User: The target is peptidyl-tRNA hydrolase: MEREIVQYHIVNSDLIKAYNVPSSKMSVQIGHGCTIIAVEYGHTNLFKEWYGERGNKQKKIVLRGKEKELNKLIELGAIPVYDNGINHVPPGSMTEVVFPPMPKEEAPKIIKRLQIYNG
The starting binder is a nanobody: QVQLVESGGGPVEAGGSLRLSCAASGRDVGYYNLAWFRQAPGKEREFLSVLKSNGGTPSIADSVKGRFTMSRDPAKITVYLQMNGLKPEDTAVYYCAARDLFKEGSLSAPSAYDDWGQGTQVTVSS

Folding the sequences together gives this model.
Amino acid sequence: MEREIVQYHIVNSDLIKAYNVPSSKMSVQIGHGCTIIAVEYGHTNLFKEWYGERGNKQKKIVLRGKEKELNKLIELGAIPVYDNGINHVPPGSMTEVVFPPMPKEEAPKIIKRLQIYNG
Amino acid sequence: QVQLVESGGGPVEAGGSLRLSCAASGRDVGYYNLAWFRQAPGKEREFLSVLKSNGGTPSIADSVKGRFTMSRDPAKITVYLQMNGLKPEDTAVYYCAARDLFKEGSLSAPSAYDDWGQGTQVTVSS
């Protein structure tokens, strides 16, 4: 049975609420996270298995969490994504955290409590 | 899984310095936190330091803070333990260990680490 491998993104719901950040801007930040992971993990076996043939797999799940929860996820291996002067938020704001692709069954328990980001 | 090979141990005089290396290999090594432990004869393994794969400042045990520093070669998957001001009580086998990046819980518990090197002996003479 083929295992499910997922790239988790957790957007900063505190930031979204405080600055009314539109989903279009958060989509750009998620894209930034994807690039970071591709550069840093693209050579790994897990990334290649997740990526599939010419990128035809690439399952992602985008959740939302409060900044305190994002900080806990960084302690568990997530990489923070910062904004560098986009008009909606202060420079240096943490817009999301992103995990490298992982088997779904290995995801930290905190991820299972987070809700889907609906925009 | 990762393979870990420690080197750089040996005899050293009290007050001296030694730099240990741990070569971590495997295509997925970026998915692991790497740590240093030591075990003196008749004692349990003692946590020294851990470096998270996503970067940041290494955690260092209070017992060696100010004397030991953990670092990583950015071009290679090699971690180092710089040991200064060595004392006879630092005599031990020093181990490199790897822990799954996604595991929850204490980073200082030996039971949380799945892969271990064979160790390198450090002997500090009076």
Where do they meet?

Model: The binder's CDR1 lies against the target's Tyr41, Thr44 to Leu46, Pro100 and Pro101. CDR2 meets the target's Ile74 to Ala78, and CDR3 reaches Leu76 and the stretch from Phe99 to Lys109. Numbering is sequential along each chain, with no antibody scheme. All structures and outcomes here are computed predictions, not measurements.

User: Will the target be bound less tightly after Asp100Arg in the binder?

Model: No, it is predicted to be bound far more tightly. In CDR3, Asp100 sits near the target's Glu106, acid against acid. Arginine forms a salt bridge there, and turning repulsion into attraction probably explains the gain. The binder's Phe102 also picks up a backbone hydrogen bond with the target's Leu76. This becomes the current lead, the basis for the next step.

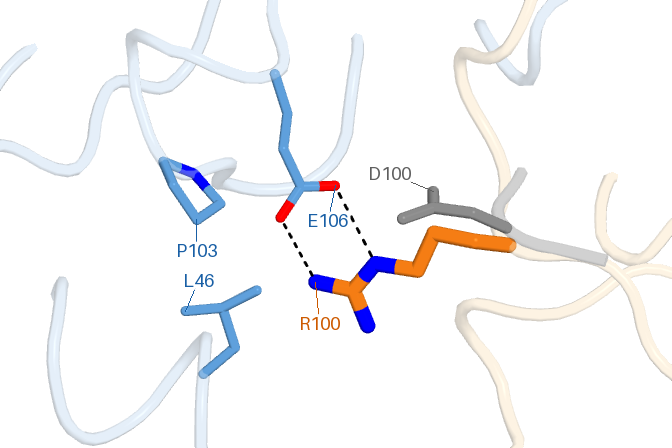
Asp100Arg beside the target's Leu46, Pro103 and Glu106, with the old side chain gray, the new one orange and target residues blue. Each close-up shows one of several predicted models, with close polar atoms joined by dashes; the text goes by what most predictions agree on, which may be fewer bonds.

User: What's the effect of Tyr31Phe/Lys52Asp on binding?

Model: Negative, and strongly so in the prediction. Tyr31 in CDR1 packs against the target's Tyr41, Thr44, Leu46 and Pro100 and hydrogen-bonds to the Pro101 backbone. Lys52 in CDR2 forms a salt bridge with the target's Glu75. Phenylalanine lacks the hydroxyl, and aspartate would face another acid. Either could be responsible, and no reliable pose emerges to distinguish them.

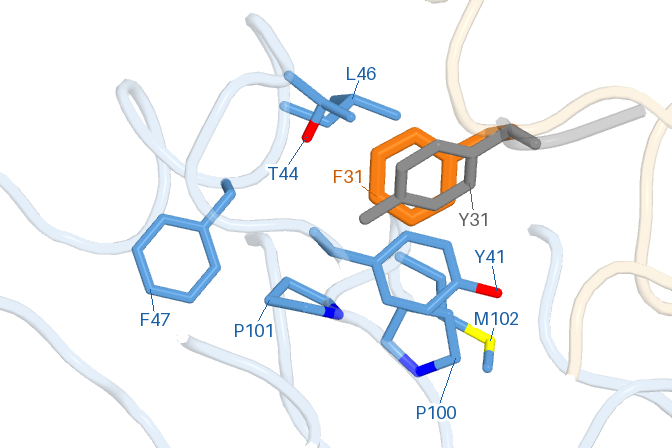
Tyr31Phe among the target's Tyr41, Leu46, Pro100 and Pro101.

User: I'm thinking about Tyr31Ser/Phe102Ser. Worth it?

Model: Probably not; binding is predicted to fall sharply. Phe102 in CDR3 rests on the target's Phe99, Pro100, Met102 and Pro108, a nonpolar patch. The serines remove both that ring and Tyr31's, and the binder has no dependable placement. Lost packing is a plausible cause, but this step cannot say which ring matters.

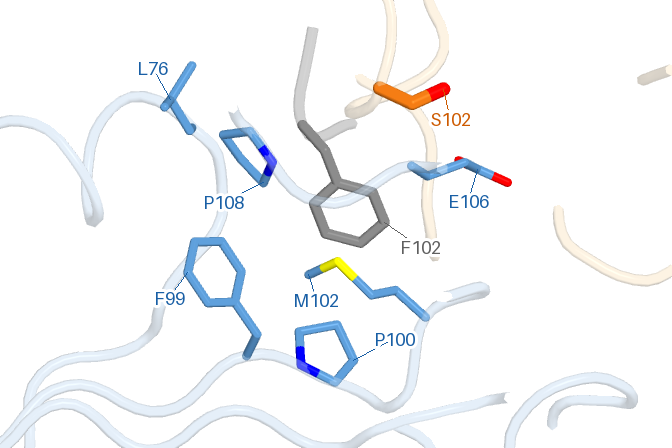
Phe102Ser, laid onto the earlier pose, near the target's Phe99, Met102 and Pro108.

User: Suppose Leu107Lys/Ala109Glu were present. Would this become a poorer binder?

Model: No, it is expected to be about as good as before. Neither CDR3 position touches the target consistently, before or after, so the new charges have no partner there. Elsewhere, the binder gains contacts with the target's Tyr41 and loses some with Thr44 and Asn45. The current lead stays.

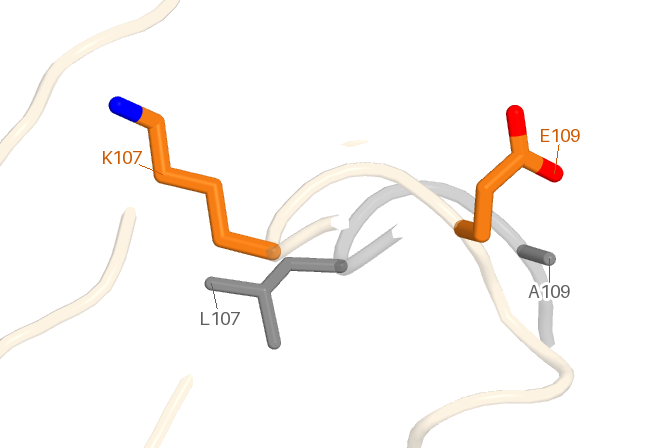
Leu107Lys/Ala109Glu, with no target residue close enough to be drawn.

User: What would you expect Asp28Gln/Arg100Met to do to the strength of binding, if anything?

Model: Probably weaken it greatly. Asp28 in CDR1 lies against the target's Thr44 and Asn45 and hydrogen-bonds to the backbone of Asn45 and Leu46. Glutamine is longer and neutral, so it may fit that spot poorly, while methionine cannot keep the salt bridge to Glu106. The pose becomes uncertain, and the blame cannot be divided.

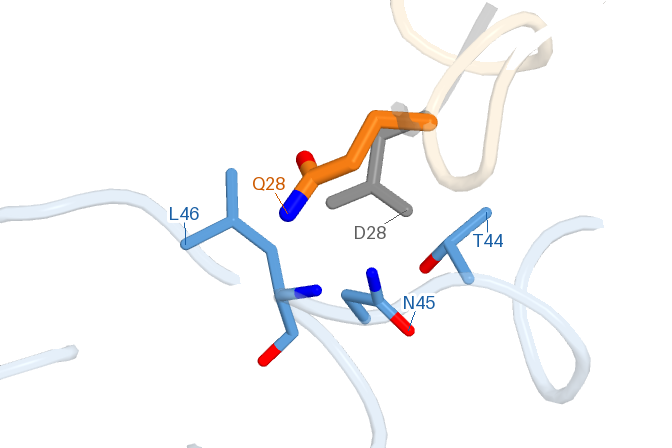
Asp28Gln beside the target's Thr44, Asn45 and Leu46.

User: State how Arg27Lys/Tyr31Asp alters the interaction with the target.

Model: The predicted interaction is greatly diminished. In CDR1, Arg27 rests on the target's Asn45, and Lys27 hydrogen-bonds to that residue through its backbone. Asp31 gives up tyrosine's contacts with Tyr41, Thr44, Pro100 and Pro101. As the pose shifts, it takes over the bonds to the Asn45 and Leu46 backbone that the binder's Asp28 loses. A small acid seems a poor replacement for the ring, though Lys27 may contribute.

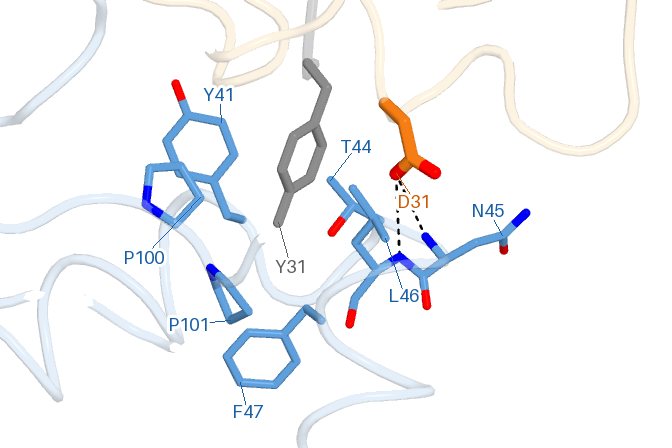
Tyr31Asp near the target's Tyr41, Asn45, Leu46 and Pro100.

User: Will the target be bound less tightly after Tyr31Trp?

Model: Yes, far less tightly according to the prediction, with no trustworthy pose. As a lone substitution, this shows that a large aromatic side chain is not enough at position 31. Tryptophan is bulkier and lacks the hydroxyl, so the site probably needs tyrosine's particular shape and its bond to the target's Pro101 backbone.

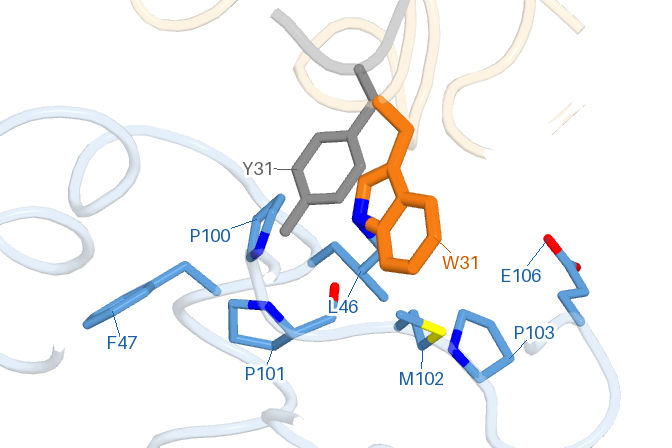
Tyr31Trp near the target's Leu46, Phe47, Pro100 and Pro101.

User: What's the effect of Arg100Lys/Phe102Arg?

Model: Negative, by a large predicted margin. Lys100 keeps the salt bridge to the target's Glu106, and Arg102 adds another. Arg102 still touches Met102 and Pro108, but loses Phe99, Pro100 and the backbone bond to Leu76. The binder's Asp28 and Asn54 also lose hydrogen bonds. A charge may sit badly on this nonpolar patch, although the lysine is not separately cleared.

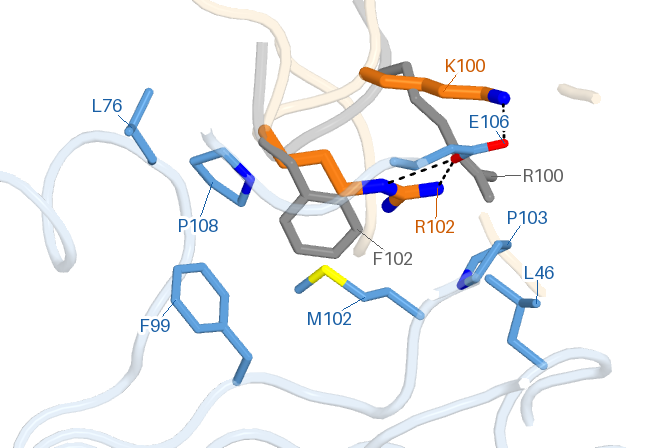
Arg100Lys/Phe102Arg near the target's Phe99, Met102, Glu106 and Pro108.

User: How about Lys52Arg/Leu101Met? Worth it?

Model: Probably, yes. A gain in binding is predicted. Arg52 trades lysine's salt bridge with the target's Glu75 for packing against that residue and a hydrogen bond to its backbone. In CDR3, Leu101 touches the target's Gly77, whereas the flexible Met101 reaches Tyr41 and Pro100. Either closer fit might help, and both substitutions enter the current lead.

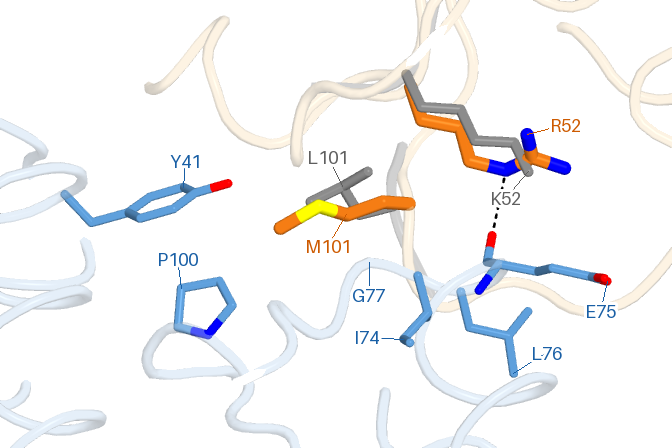
Lys52Arg/Leu101Met near the target's Tyr41, Glu75, Gly77 and Pro100.

User: Suppose Phe102Thr were present. Would this become a poorer binder?

Model: No, it is predicted to be about as good. Threonine loses the target's Phe99 and Pro100 and the bond to Leu76, but still touches Met102 and Pro108 and hydrogen-bonds to the Glu106 backbone, which may compensate. The ring is therefore dispensable here, hinting that Tyr31Ser drives the earlier double-serine loss. The current lead keeps Phe102.

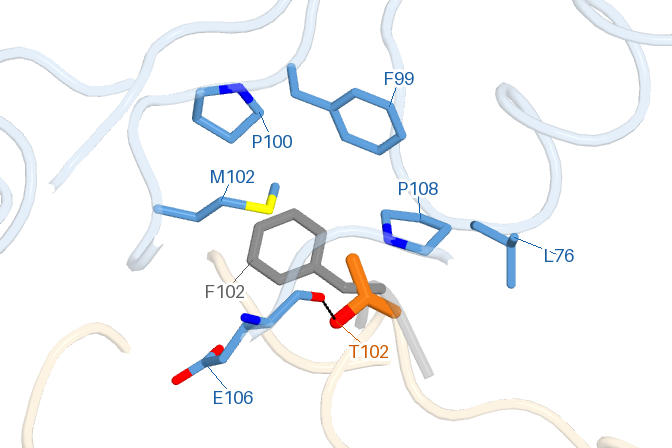
Phe102Thr beside the target's Met102, Glu106 and Pro108.

User: What would you expect Gly30Pro to do to binding?

Model: Probably nothing. Gly30 in CDR1 only grazes the target's Tyr41. Proline packs against Tyr41 and Thr44 and makes a backbone hydrogen bond to Tyr41. Meanwhile, the binder's Asp28 loses Thr44 and its Phe102 loses Pro108, so the changes may cancel. Glycine stays.

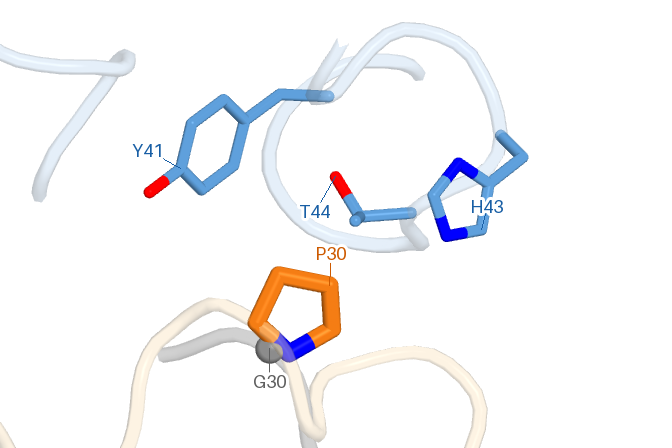
Gly30Pro beside the target's Tyr41, His43 and Thr44.

User: State how Ser53Gly/Ala109Ile alters the interaction.

Model: The predicted interaction is enhanced, though the contacts don't explain why. Position 53 in CDR2 only brushes the target's Tyr41 with either residue, and position 109 still has no stable contact. The binder's Gly30 gains a backbone bond to Tyr41, while Met101 leaves Tyr41 and Pro100. An effect on loop shape is possible. Both substitutions join the current lead.

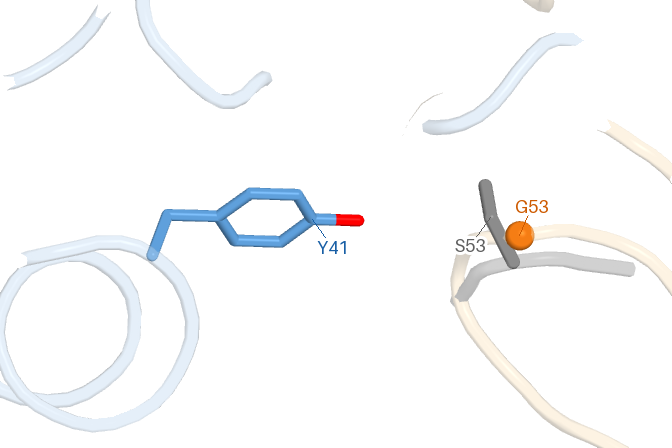
Ser53Gly next to the target's Tyr41.

User: Will the target be bound less tightly after Arg52Ala?

Model: Yes, less tightly in the prediction. Alanine hardly reaches the target's Ile74 and Glu75, so arginine's packing and hydrogen bond at Glu75 disappear. The binder's nearby Asn54 also loses its hold on the target's Ile74, Gly77 and Ala78. A long side chain at 52 appears to steady CDR2 against this edge.

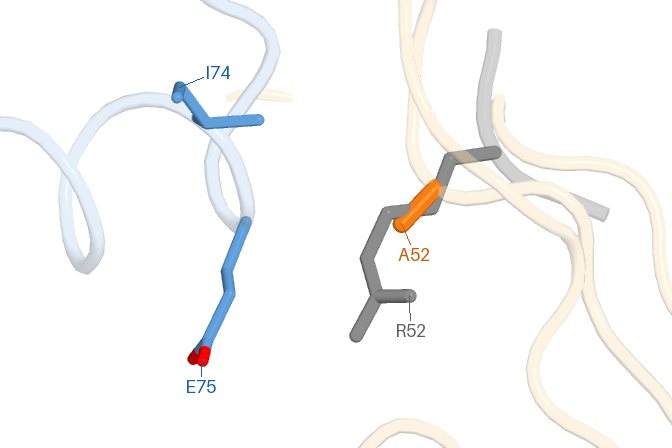
Arg52Ala beside the target's Ile74 and Glu75.

User: What's the effect of Tyr31Val/Met101Leu?

Model: Negative, with a large predicted loss and no credible pose. Met101 touches the target's Gly77 in the current lead, as leucine does in earlier designs that dock well. Valine is thus the likelier cause, since it can neither span tyrosine's site nor supply a side-chain bond to the target's Pro101.

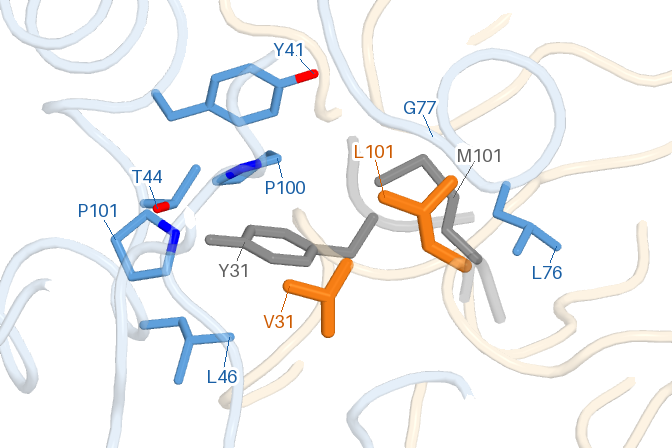
Tyr31Val/Met101Leu near the target's Tyr41, Leu46, Gly77 and Pro100.

User: I'm considering Arg100Phe/Lys103Val. Worth it?

Model: Probably not; binding is predicted to fall. Phe100 packs against the target's Leu46 and Glu106 but forfeits the salt bridge, and the binder's Phe102 loses its bond to Leu76. Position 103 in CDR3 scarcely meets the target's Leu76 with either residue, so the lost charge at 100 is the likelier explanation.

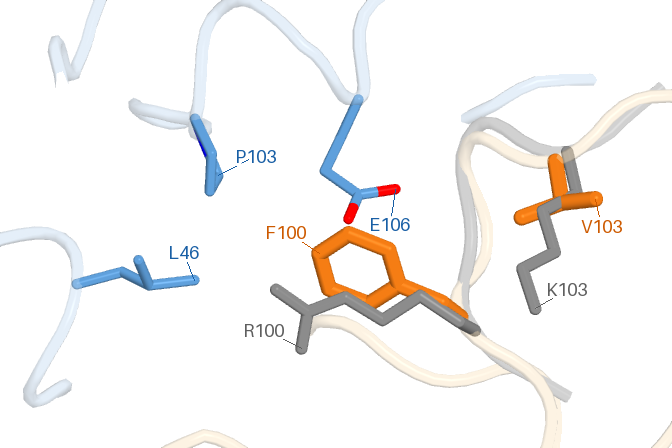
Arg100Phe/Lys103Val near the target's Leu46, Pro103 and Glu106.

User: Which design comes out best?

Model: The one carrying Lys52Arg/Ser53Gly/Asp100Arg/Leu101Met/Ala109Ile. It has a confidently modelled interface and is predicted to bind far better than the start: QVQLVESGGGPVEAGGSLRLSCAASGRDVGYYNLAWFRQAPGKEREFLSVLRGNGGTPSIADSVKGRFTMSRDPAKITVYLQMNGLKPEDTAVYYCAARRMFKEGSLSIPSAYDDWGQGTQVTVSS

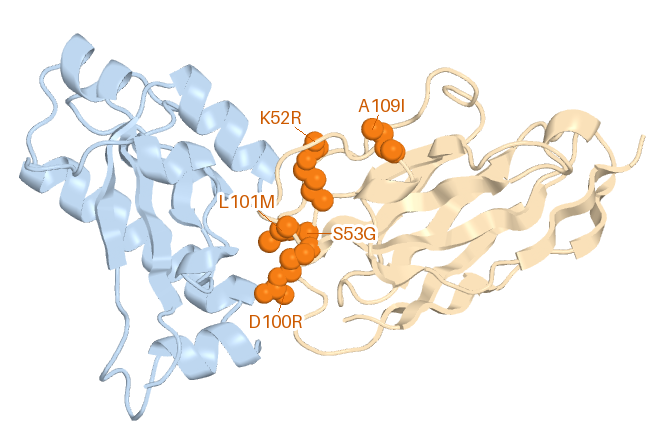
The final complex, with the target pale blue, the binder pale orange and side chains that differ from the start as orange spheres.

User: So what does this target want from a binder?

Model: The predictions favor tyrosine at binder position 31, packed among the target's Tyr41, Thr44, Leu46 and Pro100 and bonded to the Pro101 backbone. They also favor arginine at 100, pairing with the target's Glu106, and a long basic residue at 52 against Glu75. The binder's Asp28 and Asn54 supply hydrogen bonds to the target's backbone, though neither is tested alone.

At 102, phenylalanine or threonine suits the patch around the target's Met102 and Pro108. Position 30 accepts glycine or proline, and 107 and 109 tolerate charge. Gly53, Met101 and Ile109 come from favorable pairs, with their individual contributions unknown.

The predictions argue against replacing Tyr31, placing an acid opposite Glu106 or trimming 52 to alanine. With less certainty, they also disfavor an acid at 52, a neutral residue at 100 and arginine at 102.